# Designing a minibinder for a molybdopterin synthase sulfur carrier

The target is the sulfur carrier subunit of molybdopterin synthase from Gammaproteobacteria, a small protein that delivers sulfur during molybdenum cofactor synthesis. The binding site covers a face of its beta sheet and neighbouring loops.

Target sequence: MNSDNASEDNASINILYFASLAESLGCECESFNLACEKVSVADLKQQLAARGEQWQRLINAPSTRCAVNQSLAEDEQVLASNDEVAFFPPVTGG

Starting binder, 86 residues: SNKREAEIEKQIEEVAQMLNEGYSDDDKIDIGRYFFKILAKKGKKAVERFFEVIEELAEKYGRFSKRFLKAAEENKKEALEEVAKQ

Predicted structure:
């Protein structure tokens, strides 16, 4: 069936922001529409970072880790519809 | 089965080392609770092993506070109760 459904055909994911990351961003969770077919964790980080300097600093820091479907994930992992993506705050020590 | 056990062990070690890397106590406790709940789905051994690795890192590096270790033990006990309900 060929139907003309633009935005509702886009995959969506659920993003969780844990611990102090949630406080800093002012957001504990959100539903996020994937804009194209192959969105990696790295691509997601870039899209979130584009929201502003605070998002850039916290989400795109080298030490910011995330879990996809409850397993720690690498930046190369490709996201699928209904994935749960949990972000943890960057590490400030070291 | 050895491959599955190795994957679980790798995840446990990666998460415990991530917690060791300098989060505040409140952040470590929240993140730790999340992973204890995940590991409860994998079974009793995974839960116990996670706490064991936390204790090993505490002895080796001394970076985990007493407050975090107490909370982690409580989270372990809660996760073991969840295992028992499955």
């Amino acid at each position: 069936m060929n139907s003309d459904n633009a935005s509702e055909d886009n995959a969506s994911i659920n993003i969780l922001y844990f611990a102090s990351l949630a406080e800093s961003l002012g957001c504990e969770c959100e539903s996020f529409n994937l804009a194209c077919e192959k969105v990696s964790v790295a691509d997601l980080k870039q899209q979130l970072a584009a929201r502003g300097e605070q998002w850039q600093r916290l989400i795109n820091a080298p030490s910011t880790r995330c879990a996809v479907n409850q397993s720690l994930a690498e930046d190369e992992q490709v996201l699928a519809s209904n994935d749960e993506v949990a972000f943890f705050p960057p590490v400030t020590g070291g | 089965s050895n491959k599955r056990e190795a994957e679980i062990e790798k995840q446990i070690e990666e998460v415990a080392q991530m917690l060791n890397e300098g989060y505040s106590d409140d952040d470590k406790i929240d993140i730790g609770r999340y992973f204890f709940k995940i590991l409860a789905k994998k079974g009793k051994k995974a839960v116990e092993r996670f706490f064991e690795v936390i204790e090993e890192l505490a002895e080796k590096y001394g970076r985990f506070s007493k407050r975090f270790l107490k909370a982690a033990e409580e989270n372990k006990k809660e996760a073991l109760e969840e295992v028992a309900k499955q």

All structures and outcomes here come from comparing computed models, not from measurement.

Initially, the binder's first helix places V15 against target L72 and M18 against target R65, L72 and F88, while Q11 hydrogen-bonds to the backbone of target Q70. A loop carrying Y23 leads into the second helix, where I31, Y34 and F35 gather around target F88. Each variant is built from and compared with the reference, the best design so far.

1. The likely effect of Y23->V is that predicted binding gets weaker. The loop tyrosine rests against target P89 and V91, whereas valine only grazes P89 and P90, probably lacking the reach. A new salt bridge between binder E14 and target R65 does not compensate, and the start remains the reference.

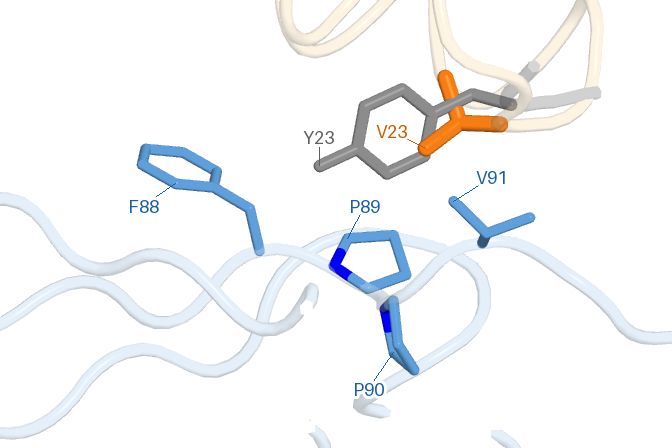
Y23->V beside target P89, P90 and V91, with the old side chain gray, the new one orange and target residues blue. Each close-up shows one of several predicted models, with close polar atoms joined by dashes; the discussion ignores those that don't recur across predictions.

2. If Y34->W is made, binding is predicted to be poorer. Tyrosine lies against target F18, A86 and F88 and hydrogen-bonds to E84; tryptophan keeps only the two phenylalanines. Binder Q11 and F35 also lose their respective contacts with target Q70 and F88, suggesting that the larger ring shifts the fit. Y34 stays.

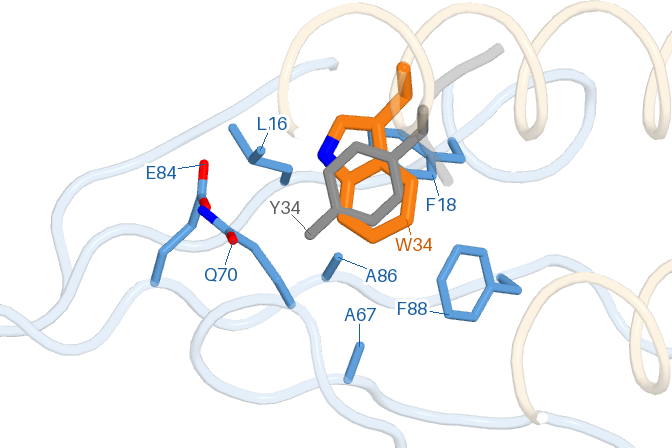
Y34->W among target F18, E84, A86 and F88.

3. With Y23->F, the modelled complex seems far more loosely bound. Phenylalanine retains target P89 and V91 and adds P90, so the contacts do not explain why removing the hydroxyl costs so much. The change is dropped.

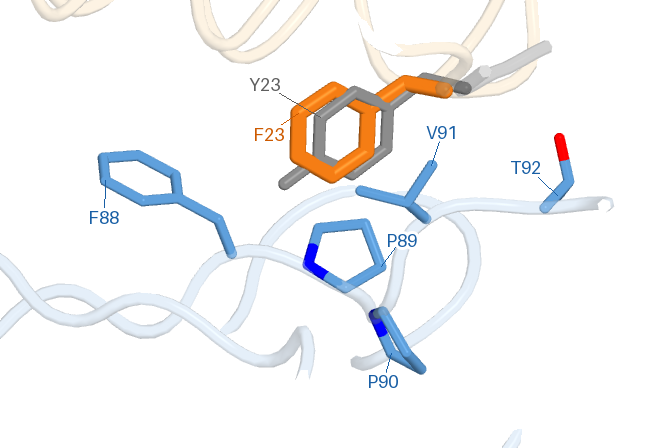
Y23->F near target P89, P90 and V91.

4. Note on Y34->F: predicted binding goes sharply down. The binder can no longer be placed reliably. Phenylalanine lacks the hydroxyl that bonds to target E84, but tryptophan loses that bond at less cost, so this is at most a partial explanation. The reference stands.

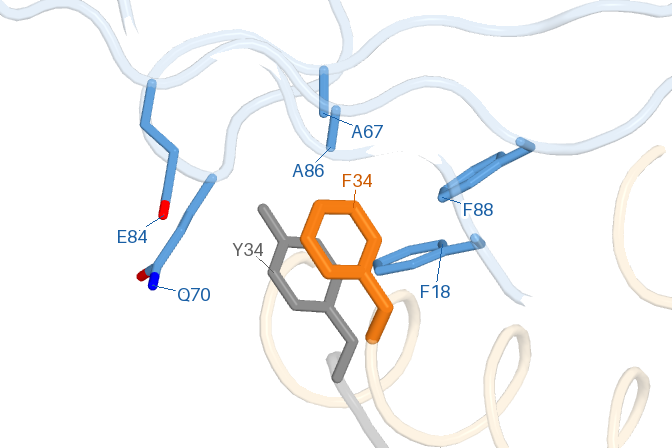
Y34->F with target F18, E84 and F88.

5. Variant G22->T is predicted to be affinity-enhancing. The loop glycine only brushes target V91 and T92. Threonine hydrogen-bonds through its backbone to target T92, including a backbone-to-backbone pairing, and touches G94. Its more restricted backbone may steady the loop against the target's tail. This becomes the reference.

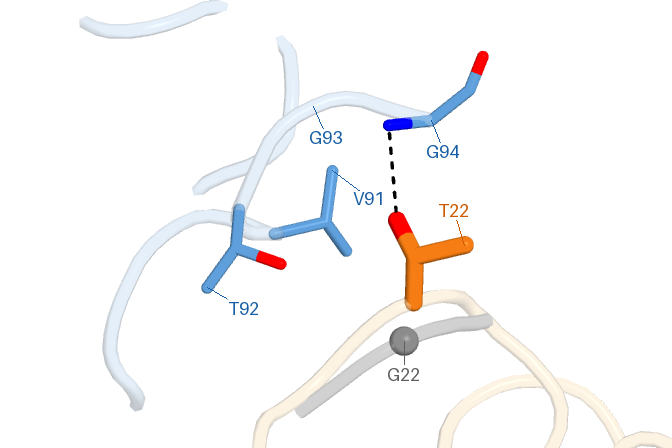
G22->T alongside target V91, T92, G93 and G94.

6. The likely effect of M18->F, T22->S and Y23->L together is that predicted binding gets much weaker. No dependable arrangement emerges. The changes alter the residues facing target R65, L72 and F88, the tail at T92, and P89 and V91, so blame cannot be assigned. None is kept.

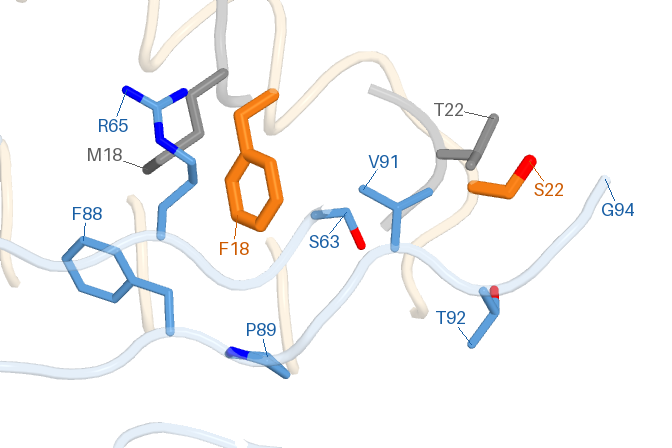
M18->F and T22->S near target R65, F88, V91 and T92.

7. If M18->E, D27->W and I38->S are made, binding is expected to be far poorer. The binder's placement becomes uncertain. Possible causes include a charge beside target L72 and F88, loss of the aspartate that hydrogen-bonds to target S20, and less bulk against target Q70. All are discarded.

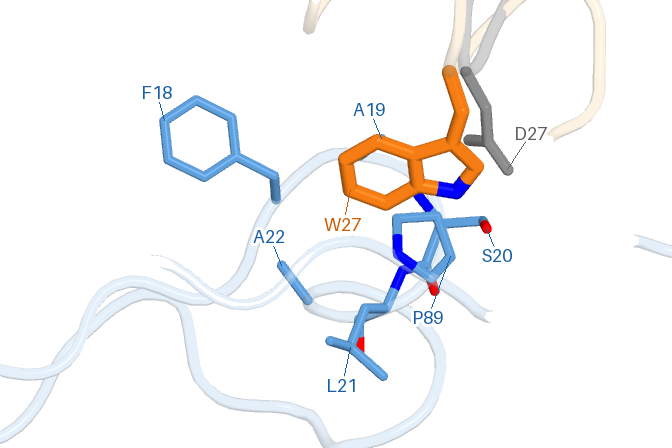
D27->W, overlaid on the reference pose, near target A19, S20 and P89.

8. With M18->I, the modelled complex seems much more loosely bound. It has no trustworthy geometry. Methionine's flexible, unbranched chain spans target R65, L72 and F88. Isoleucine is also hydrophobic but branches early, so reach and shape probably matter here. M18 stays.

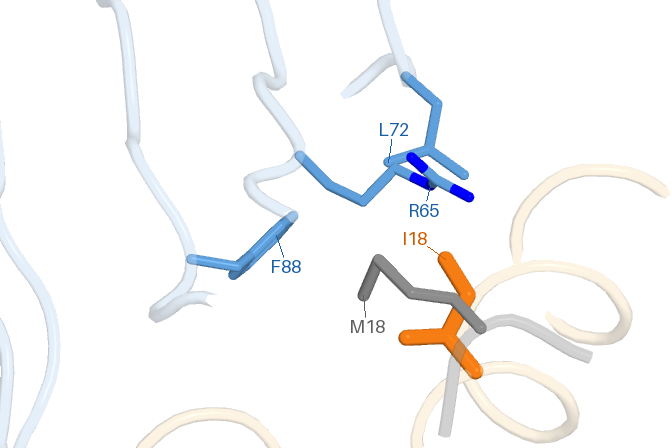
M18->I facing target R65, L72 and F88.

9. Note on E14->K, D27->A and I31->T: predicted binding goes far down. The model settles on no clear docking. In the reference, binder E14 skims target L72, D27 bonds to target S20, and I31 meets target F88. Removing a polar anchor or making a hydrophobic contact more polar could each hurt. The reference is unchanged.

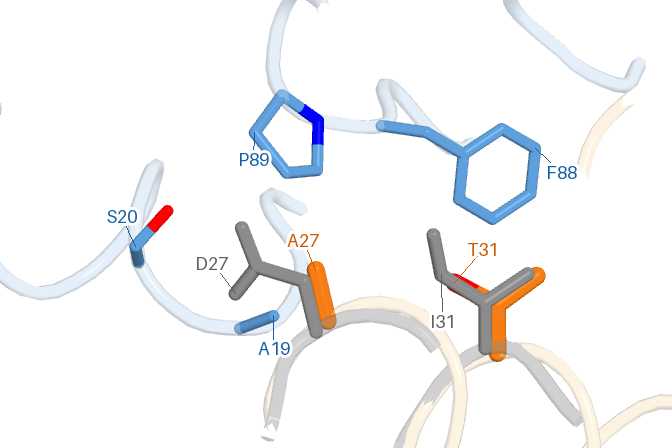
D27->A and I31->T, overlaid on the reference pose, with target A19, S20, F88 and P89.

10. The variant combining D30->E, I38->V and E73->R is computed to be affinity-enhancing. On the second helix, E30 keeps aspartate's packing and backbone hydrogen bond with target A19, and V38 still meets target Q70. R73, on the fourth helix, has no lasting target contact, like the glutamate before it. Binder K41 gains a hydrogen bond to Q70, which may help, though no single change can be credited. All three enter the reference.

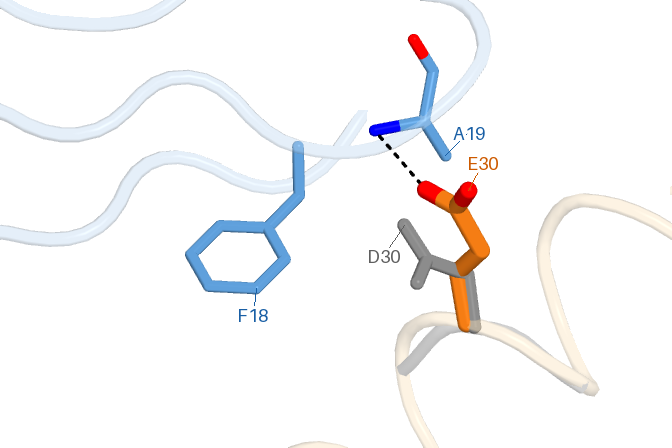
D30->E beside target F18 and A19.

11. The likely effect of M18->L, Y23->D and Y34->W is that predicted binding gets far weaker. Leucine retains only target F88, and aspartate leaves target V91 to graze G93. Tryptophan adds target A67 and Q70 but loses the E84 bond. Binder Q11 and T22 also lose their hydrogen bonds to target Q70 and T92, suggesting a broadly disturbed fit. The set is rejected.

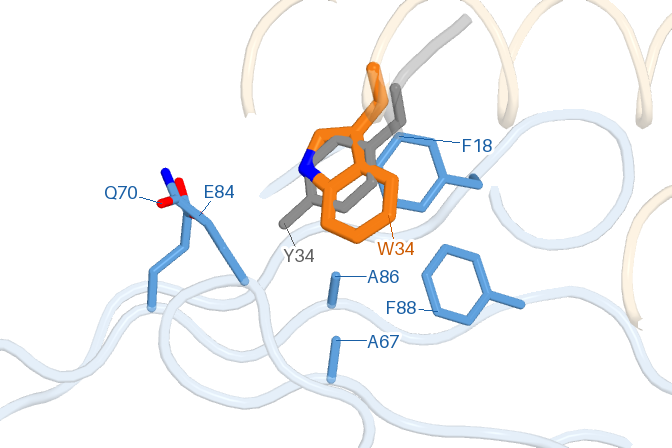
Y34->W amid target F18, A67, Q70, E84 and F88.

12. If Q11->M, Y34->G and V38->L are made, binding is predicted to be much poorer. No reliable complex results. Methionine cannot replace glutamine's bond to target Q70, glycine removes the ring covering target F18 and F88 and may loosen the helix, and leucine adds bulk beside Q70. Their effects cannot be separated, and none carries forward.

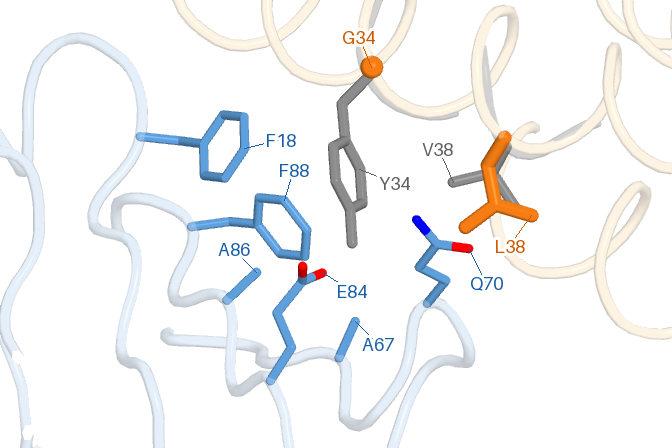
Y34->G and V38->L, overlaid on the reference pose, near target F18, Q70 and F88.

13. With K41->H, the modelled complex seems about as tightly bound. Histidine on the second helix gives up lysine's hydrogen bond to target Q70 and makes no steady contact, which suggests that this bond contributes little. The reference keeps K41.

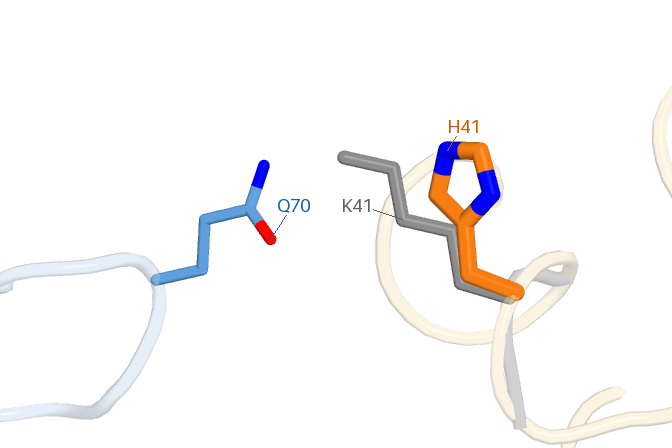
K41->H near target Q70.

14. Note on V15->D: predicted binding stays roughly put. Valine sits against target L72, which aspartate scarcely reaches. Binder Y34 also loses its bond to target E84, and F35 its contact with target F88. The contacts do not show why these losses are tolerated. V15 is retained.

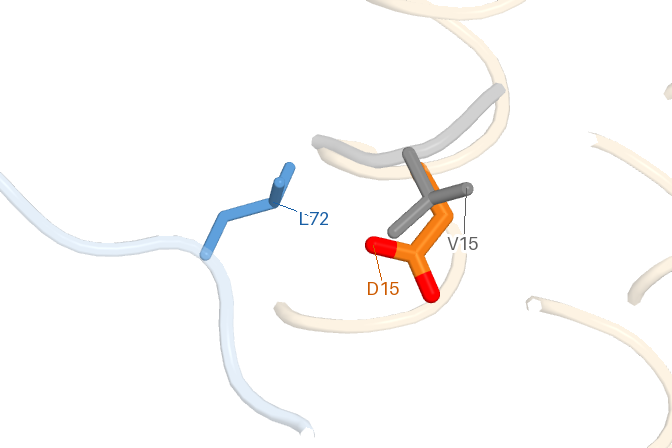
V15->D next to target L72.

15. Variant Y23->I is predicted to be strongly affinity-lowering. Isoleucine abandons target V91 and merely brushes T92. Binder T22 loses its bonds to T92, and M18 its contact with target L72. As with valine, a short branched side chain seems unable to seat this loop. Y23 stays.

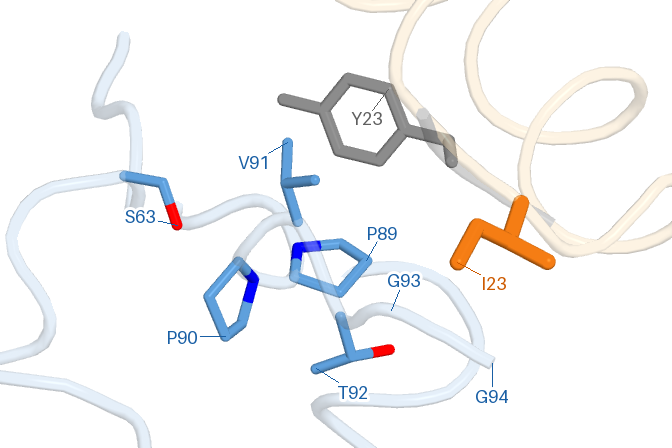
Y23->I along target P89 through G94.

16. The likely effect of F35->W is that predicted binding gets stronger. Phenylalanine on the second helix touches target L72 and F88; tryptophan keeps both and extends to A67, Q70 and S71, while binder I31 gains target P89. The broader packing apparently outweighs hydrogen bonds lost from binder T22 to target G93 and from binder Y34 to target E84. The change is kept.

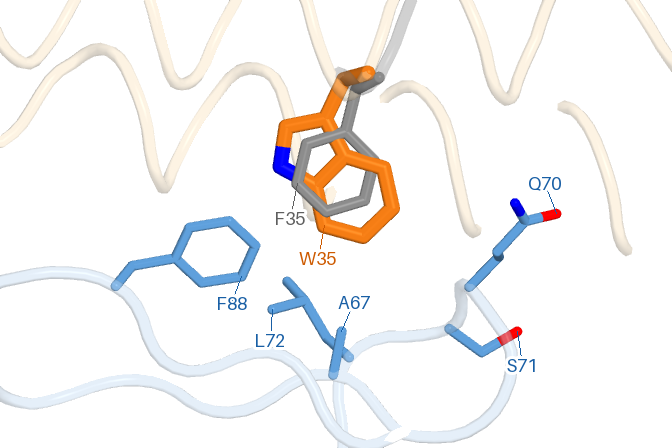
F35->W among target A67, Q70, S71, L72 and F88.

The best design is variant 16, carrying G22->T, D30->E, F35->W, I38->V and E73->R. Its interface is confidently modelled, and its predicted binding is far better than the start's.

Final sequence: SNKREAEIEKQIEEVAQMLNETYSDDDKIEIGRYWFKVLAKKGKKAVERFFEVIEELAEKYGRFSKRFLKAARENKKEALEEVAKQ

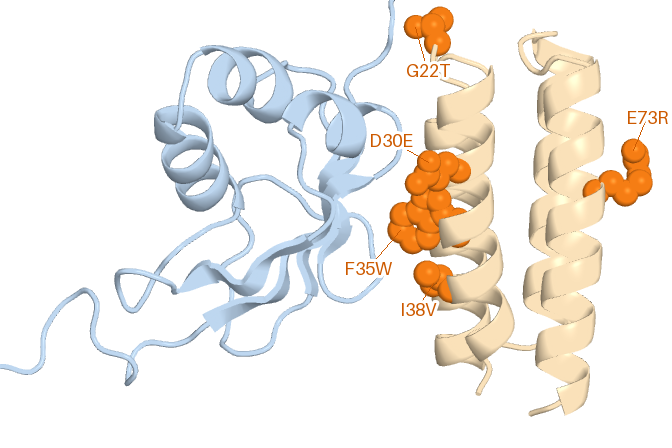
The final complex, with the target pale blue, the binder pale orange and side chains that differ from the start as orange spheres.

The predictions favor a hydrophobic centre over target L72 and F88: flexible methionine at binder position 18, isoleucine at 31, tyrosine at 34 and tryptophan at 35. Extra aromatic bulk suits 35 but not 34, where tyrosine is preferred even though its bond to target E84 appears dispensable. In the binder's loop, they favor threonine at 22, pairing with target T92, and tyrosine at 23 against target P89 and V91.

Around this centre, binder Q11, D27 and E30 supply hydrogen bonds to target Q70, S20 and A19 respectively, although none of these, nor I31, is tested alone. Binder positions 15 and 41 tolerate the replacements tried. The predictions argue against isoleucine at 18, short branched residues at 23, and replacing either interface tyrosine, even with phenylalanine.